Mutating an antibody Fv against Immunity protein 74

A surface that sets carboxylates beside hydrophobic side chains poses an awkward problem. Covering the greasy parts is favorable, but a charged group stripped of water needs a polar partner in return. The site considered here, on Immunity protein 74 from Bacillota (possibly a single domain of it), presented this mixture along with a small polar loop. A structure prediction model produced all the structures and binding outcomes below, and none was measured.

Target sequence: MKITGGSNYIKFDLENGYVLKANGEMLVGNKFAVYRDSMKFWEAPHQNEEITEAQIIDIIEKVKRNTSNGTVQILFD

Starting Fv: VH: EVQLLESGGGLVQPGGSLRLSCAASGFTLSSYRMAWVRQAPGKGLEWVSLLFSYIREPYYADSVKGRFTISRDNSKNTLFLQMNRLRVEDTAVYFCVRRTLDSSGYFGLWGRGTLVTVSS VL: DIQMTQSPSTLSASVGDRVTMTCRASQTIYNRLAWYQQKPGKAPKLLIYQVSIRQSGIPSRFSGSGSGTEFTLTISSLQPDDVATYYCQQKLSLITFGLGTKVEIK

The two are predicted to dock like this:
Amino acid sequence: MKITGGSNYIKFDLENGYVLKANGEMLVGNKFAVYRDSMKFWEAPHQNEEITEAQIIDIIEKVKRNTSNGTVQILFD
Amino acid sequence: EVQLLESGGGLVQPGGSLRLSCAASGFTLSSYRMAWVRQAPGKGLEWVSLLFSYIREPYYADSVKGRFTISRDNSKNTLFLQMNRLRVEDTAVYFCVRRTLDSSGYFGLWGRGTLVTVSS
Amino acid sequence: DIQMTQSPSTLSASVGDRVTMTCRASQTIYNRLAWYQQKPGKAPKLLIYQVSIRQSGIPSRFSGSGSGTEFTLTISSLQPDDVATYYCQQKLSLITFGLGTKVEIK
Repeated sequence: MKITGGSNYIKFDLENGYVLKANGEMLVGNKFAVYRDSMKFWEAPHQNEEITEAQIIDIIEKVKRNTSNGTVQILFD
Repeated sequence: EVQLLESGGGLVQPGGSLRLSCAASGFTLSSYRMAWVRQAPGKGLEWVSLLFSYIREPYYADSVKGRFTISRDNSKNTLFLQMNRLRVEDTAVYFCVRRTLDSSGYFGLWGRGTLVTVSS
Repeated sequence: DIQMTQSPSTLSASVGDRVTMTCRASQTIYNRLAWYQQKPGKAPKLLIYQVSIRQSGIPSRFSGSGSGTEFTLTISSLQPDDVATYYCQQKLSLITFGLGTKVEIK
């Protein structure tokens, strides 16, 4: 899973054709807070599919297992 | 009806302490990102502190860090601001604020405010 | 810190006038800007977020525009109920408010 983003969003690329853009905010101490309630729809071509709670949990667990997400710690809120 | 009601303001000496309360009604406080924002008399707005819904770590403006503590009691549906080592420049109306849930996270619901006066 | 500069500090206009006020950021904040209205003795009220999106219940005479570093709040026809101080706020890095524009009726 590849993680990219800007100052108020993050993208979770599952590397299987599915990419989720989620909103959030940069915090002090090289942290980014992802708004869980913005994790809803996949990007094109899968934009008609809504992400499930199980898929949200899977992304969260993949982030927790990947402690080497560069210099930014990702938190989910 | 969805409301925020602050209390606990008053007159206090420099170096003193005060605890503000914000009672939430019509919604579950722990499901929202919350904040304190203050306004000195005749001045503009200044954010003071942020509390997230799930993330445990609170955040503070540099001007209050180490002196103020934001917390909540979910059983009472109440947000708190503990203010220690108060200074004259902390004199302000303190607003309890609920942030919007969507991607914006702006300050959508405000309480009426409670006045804190720090004066000898 | 991202500094927000509002101008003018005070604006005097007649009922029915088109009123324009500006907010300038010290660096690009993209579209991460909101406008608040505050009447004397009252709490602020969210008017516009993401530059141009009106909050529910806000009259259509209020509009926002701009991008990057320069943003504008416009009241197309000033009403007596619009006498207030208006604040801009950035949400790109932490939270910063402008110092406000006070709108008066002459």

Binder residues carry H: for the heavy chain or L: for the light chain, while target residues have no prefix. Numbering is sequential along each chain. Each mutant was made from, and compared with, the incumbent, meaning the best design up to that point.

In the starting model, H:Arg33 formed salt bridges with Asp37 and Asp77, H:Arg99 paired with Glu25, and H:Glu57 with Lys31. CDR-H2 lay against the target's strands and hydrogen-bonded to Asp77, while the light chain touched the loop at Ser7 and Asn8.

The first mutant combined H:Phe52Leu with L:Leu94Pro and was a poorer predicted binder. The CDR-H2 phenylalanine had rested against Glu25, Leu27, Ala33 and Asp77, whereas the CDR-L3 leucine only grazed Val28. The mutant could not be placed reliably on the target. Losing a broad aromatic face or constraining a loop with proline could each have been responsible.

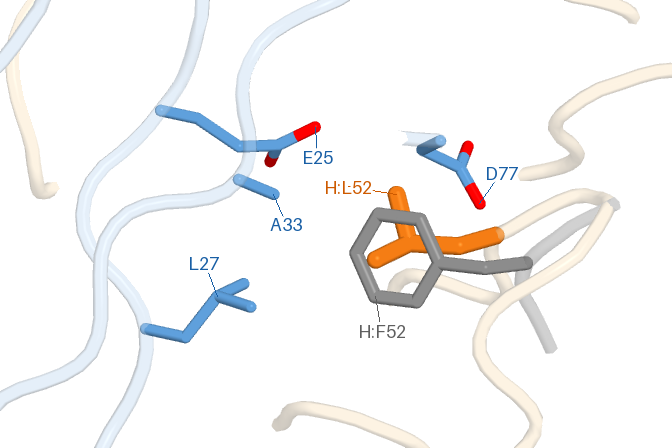
H:Phe52Leu near Glu25, Leu27, Ala33 and Asp77, with the old side chain gray, the new one orange and target residues blue. Dashes in these pictures mark polar contacts in a single prediction; the text goes by what most predictions agree on, which may be fewer bonds.

With L:Arg32Asn, in CDR-L1, predicted affinity was much higher. Arginine had simply leaned on Asn8. Asparagine kept that contact and hydrogen-bonded to Ser7 and Asn8, while neighboring L:Asn31 also bonded to Asn8. A short amide, able to both donate and accept hydrogen bonds, probably suited this uncharged loop better than a long cation. This mutant became the incumbent.

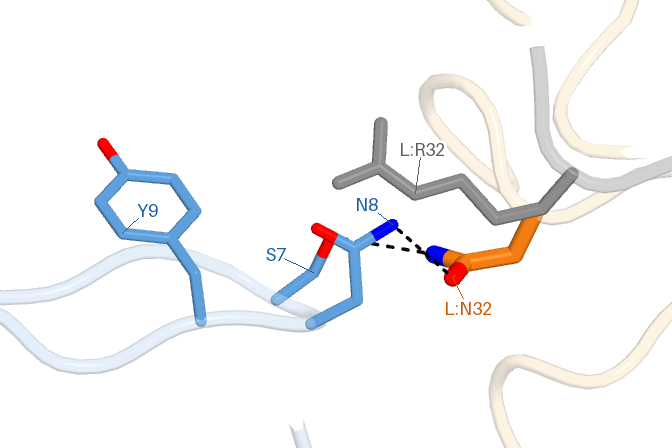
L:Arg32Asn beside Ser7, Asn8 and Tyr9.

Pairing H:Tyr59Val with L:Asn32Arg gave a far poorer predicted binder. The CDR-H2 tyrosine had covered Leu27 and Val28, and the asparagine had bonded to the polar loop. No trustworthy pose emerged. Since the return to arginine undid the previous gain, the cost of the smaller valine could not be judged separately.

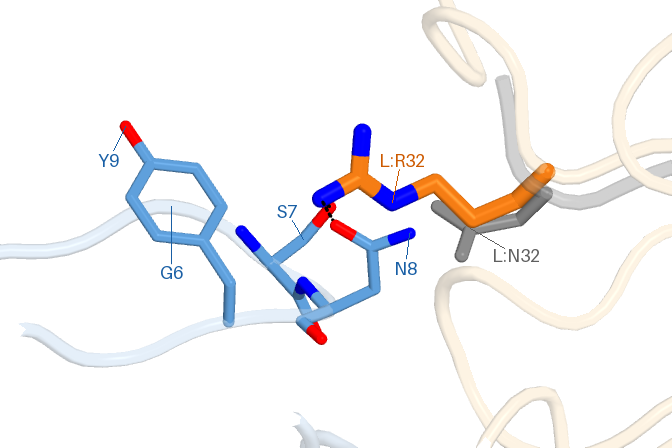
L:Asn32Arg with Gly6, Ser7, Asn8 and Tyr9.

Predicted affinity was lower for H:Ser53Tyr together with L:Leu92Ile. The CDR-H2 serine had held Asp77 through both backbone and side chain. Tyrosine kept the backbone bond but replaced the other with packing, plausibly a bad trade beside a carboxylate. In CDR-L3, isoleucine settled against Ser7, which leucine had only brushed. The pairing left the blame unassigned.

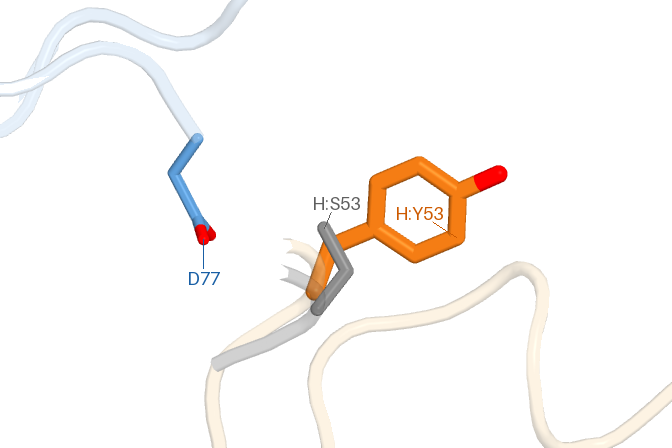
H:Ser53Tyr next to Asp77.

H:Ser103Ile with L:Ser93Leu made a better predicted binder. Neither serine had kept a stable contact in the incumbent. In CDR-H3 the isoleucine now lay against Asn23, and in CDR-L3 the leucine spread over Met26, Leu27 and Val28, with L:Leu94 also closing on Val28. Covering that hydrophobic stretch was an attractive explanation, although either mutation might have supplied the gain. Both were carried forward.

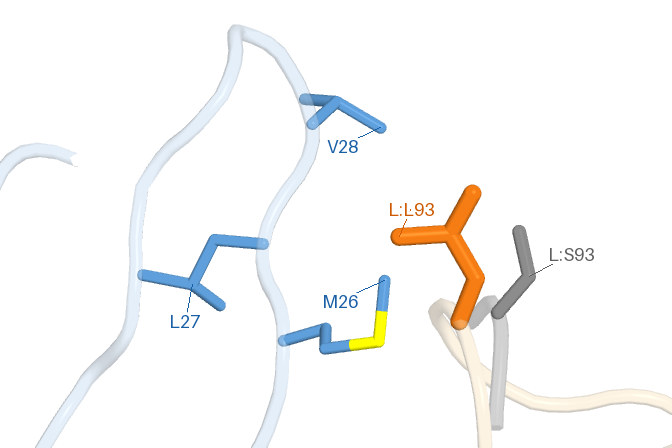
L:Ser93Leu alongside Met26, Leu27 and Val28.

The combination of H:Arg33Asp and H:Tyr59Gly had much lower predicted affinity. The CDR-H1 arginine had bridged Asp37 and Asp77 while lying against Tyr35, so aspartate would bring a negative charge into an acidic region. Glycine also removed the ring covering Leu27 and Val28. Either could have been damaging, and the model found no convincing placement.

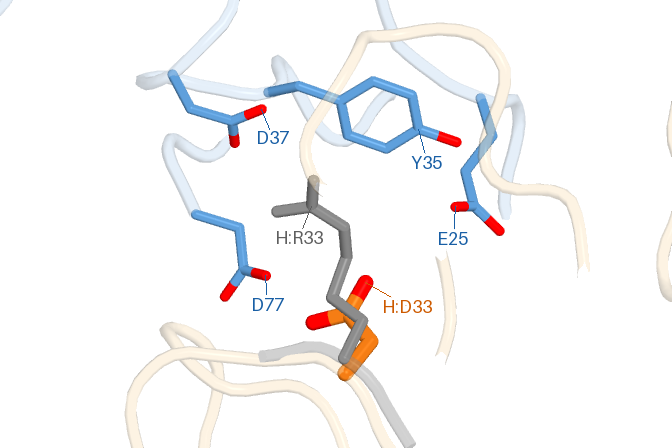
H:Arg33Asp, overlaid on the earlier design's pose, with Glu25, Tyr35, Asp37 and Asp77.

H:Asp102Glu, in CDR-H3, left predicted affinity essentially unchanged. Aspartate had touched Ser38 and bonded to Asp37 through its backbone. Glutamate preserved these contacts, added a backbone bond to Asn23 and reached Lys40 for a salt bridge. That ion pair may have gained little over interaction with water. The incumbent stayed.

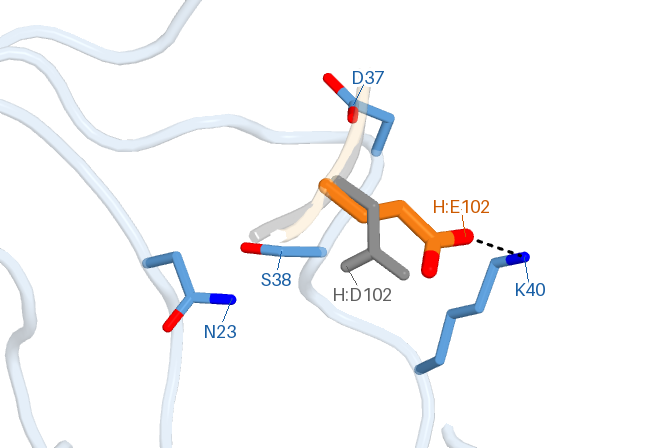
H:Asp102Glu among Asn23, Asp37, Ser38 and Lys40.

H:Arg99Gly, also in CDR-H3, produced a much poorer predicted binder. The salt bridge to Glu25 vanished, and glycine offered nothing in its place. H:Arg33 and the H:Asp102 backbone also lost their bonds to Asp37. The arginine therefore seemed both to compensate an acidic side chain and to support the surrounding polar network.

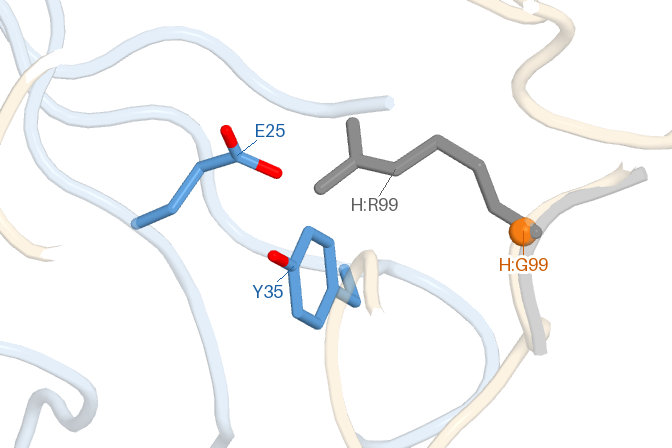
H:Arg99Gly near Glu25 and Tyr35.

When H:Asp102Lys was joined with L:Asn32Arg, predicted affinity fell sharply. Lysine kept the backbone bond to Asp37 and added one to Asn23. Arginine this time bonded to Ser7 and Asn8, as asparagine had, but L:Tyr30 and L:Asn31 lost their hold on those residues. Given its earlier showing, arginine was the likelier culprit, perhaps by crowding its neighbors, though lysine was not tested alone.

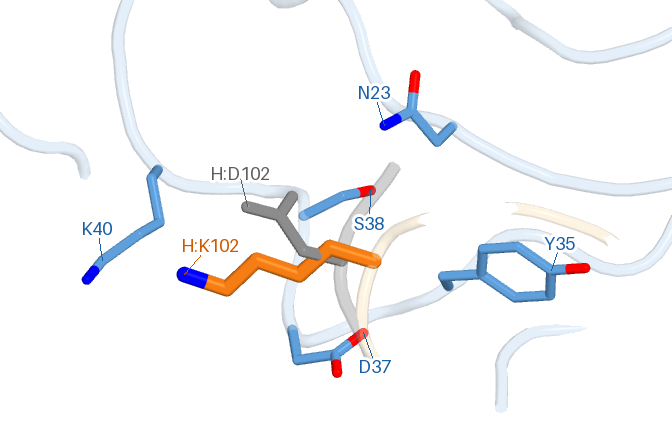
H:Asp102Lys with Asn23, Tyr35, Asp37, Ser38 and Lys40.

On its own, H:Ser53Tyr was a poorer predicted binder. Again the side-chain hydrogen bond to Asp77 gave way to packing, and H:Ile55 slipped off Phe76. New polar contacts elsewhere did not make up the difference. The result suggested that Asp77 was better served by a small, close hydroxyl than by a bulky ring.

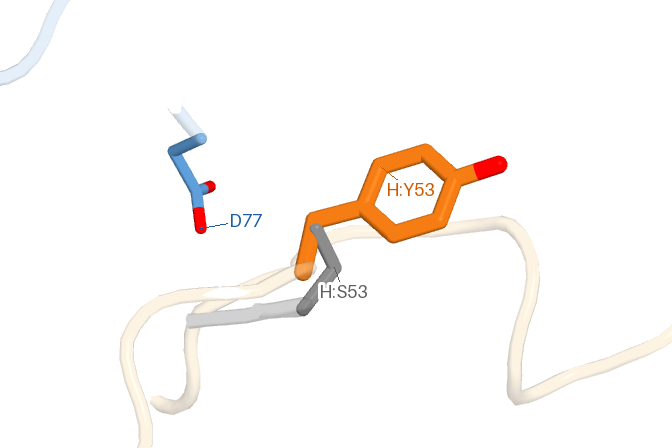
H:Ser53Tyr and the target's Asp77.

Predicted affinity was higher with H:Ser104Gly, in CDR-H3. Serine and glycine alike made only marginal contact with Tyr35, and the sole addition was a hydrogen bond from the H:Asp102 side chain to Asn23. These contacts explained little, but glycine may have let the loop adopt a more comfortable backbone shape. The mutant took over as incumbent.

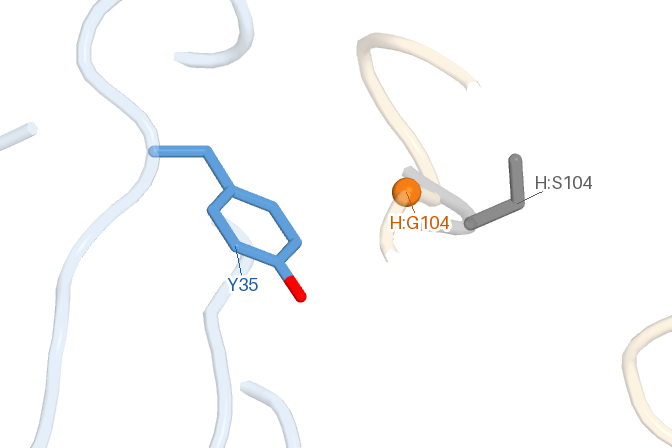
H:Ser104Gly beside Tyr35.

L:Asn32Ser plus L:Leu93Val yielded a far poorer predicted binder. Serine still bonded to Asn8 but no longer to Ser7. Valine merely skimmed Met26, where leucine had covered Met26, Leu27 and Val28. Both shorter side chains apparently lacked reach, although their separate costs were unknown.

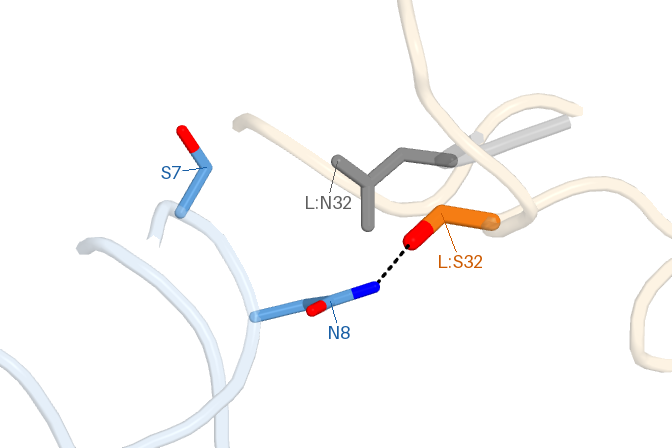
L:Asn32Ser near Ser7 and Asn8.

L:Leu92Tyr was about as good a predicted binder as the incumbent. Tyrosine retained leucine's contact with Met26 and extended to Ser7. There was seemingly room for a ring but little reward for it, and leucine remained.

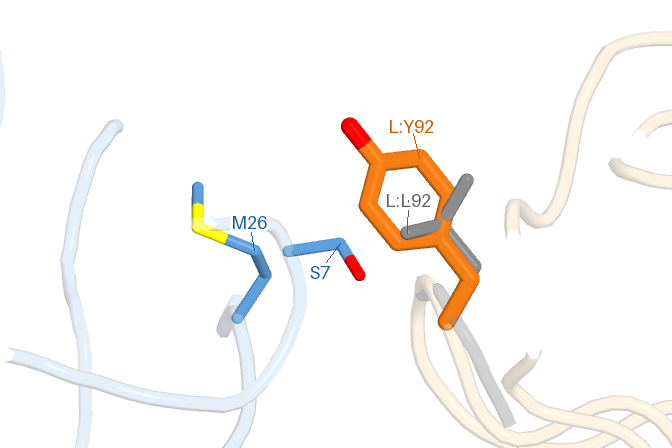
L:Leu92Tyr with Ser7 and Met26.

H:Asp102Trp made no appreciable difference to predicted affinity. The backbone bonds to Asn23 and Asp37 survived, while the side-chain bond to Asn23 was exchanged for packing against Asp37, Ser38, Lys40 and Phe41. With aspartate, glutamate and tryptophan all performing alike, this position probably contributed mainly through its backbone. Aspartate was kept.

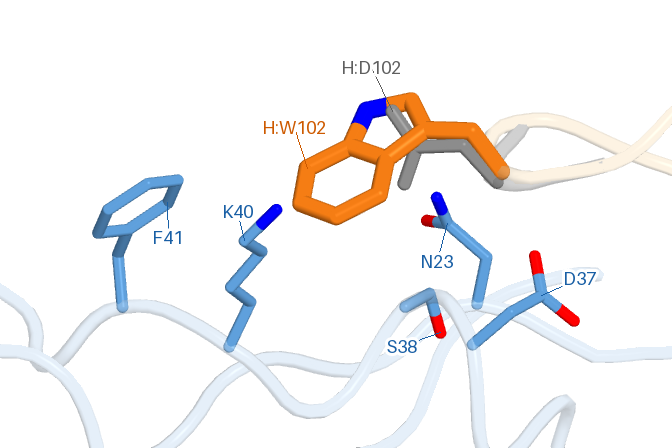
H:Asp102Trp among Asn23, Asp37, Ser38, Lys40 and Phe41.

Introducing L:Asn31Leu and L:Leu94Ala lowered predicted affinity. Leucine could not replace the CDR-L1 amide's hydrogen bond to Asn8, and L:Asn32 lost that residue too. Alanine, meanwhile, fell short of Val28. Disruption at the polar loop was a plausible cause, but the two effects were not separated.

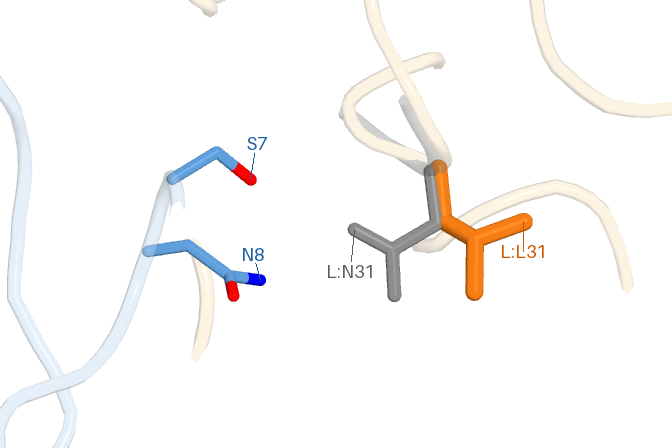
L:Asn31Leu next to Ser7 and Asn8.

With L:Leu94Thr, predicted affinity held roughly steady. Threonine gave up the contact with Val28, and a backbone bond appeared between H:Gly105 and Tyr35. Either the leucine's contact mattered little or the new bond offset its loss. The incumbent was retained.

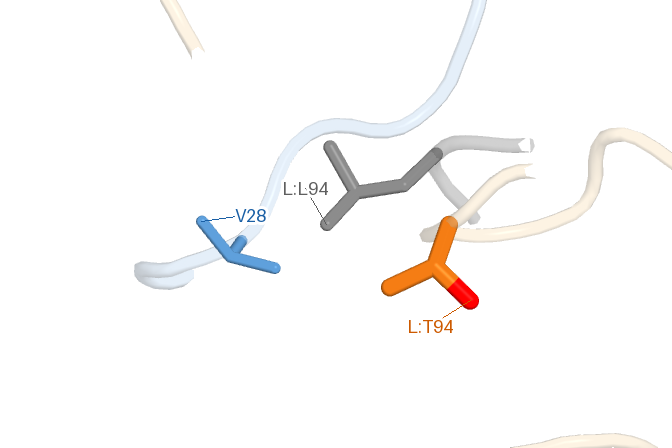
L:Leu94Thr near Val28.

The best design overall thus carried L:Arg32Asn, L:Ser93Leu, H:Ser103Ile and H:Ser104Gly. It was a far better predicted binder than the starting Fv, with a confidently modelled interface.

Final Fv: VH: EVQLLESGGGLVQPGGSLRLSCAASGFTLSSYRMAWVRQAPGKGLEWVSLLFSYIREPYYADSVKGRFTISRDNSKNTLFLQMNRLRVEDTAVYFCVRRTLDIGGYFGLWGRGTLVTVSS VL: DIQMTQSPSTLSASVGDRVTMTCRASQTIYNNLAWYQQKPGKAPKLLIYQVSIRQSGIPSRFSGSGSGTEFTLTISSLQPDDVATYYCQQKLLLITFGLGTKVEIK

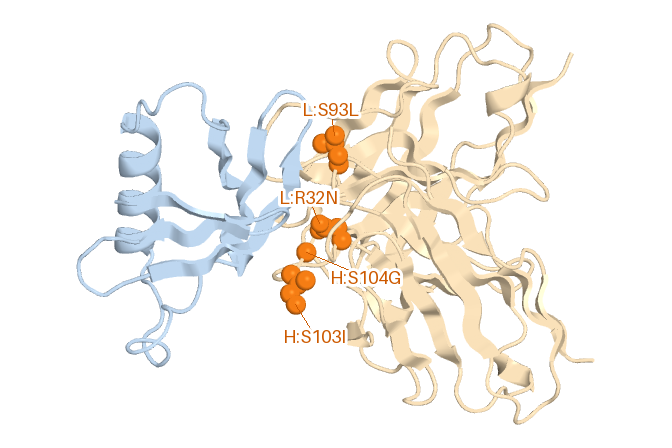
The whole final complex, with the target pale blue, the binder pale orange and side chains that differ from the start as orange spheres.

The predictions favored well-placed partners for the target's acids: H:Arg99 for Glu25 and the small hydroxyl of H:Ser53 for Asp77. At the polar loop they favored the amide of L:Asn32, and in CDR-H3 a glycine at H:104. Support from paired mutations, and so less certain, went to H:Arg33 between Asp37 and Asp77, L:Asn31 at Asn8, and the substantial hydrophobic side chains of H:Phe52, H:Tyr59 and L:Leu93 over the stretch from Met26 to Val28. H:Ile103 arrived with a gain but was not among the final model's main contacts.

H:102, L:92 and L:94 each tolerated some substitution, and extra contacts at the first two brought no predicted benefit. The models argued against removing the arginines that face the acids, putting a bulky ring at H:53 or restoring arginine at L:32, and more tentatively against shortening the side chains that cover the hydrophobic strand.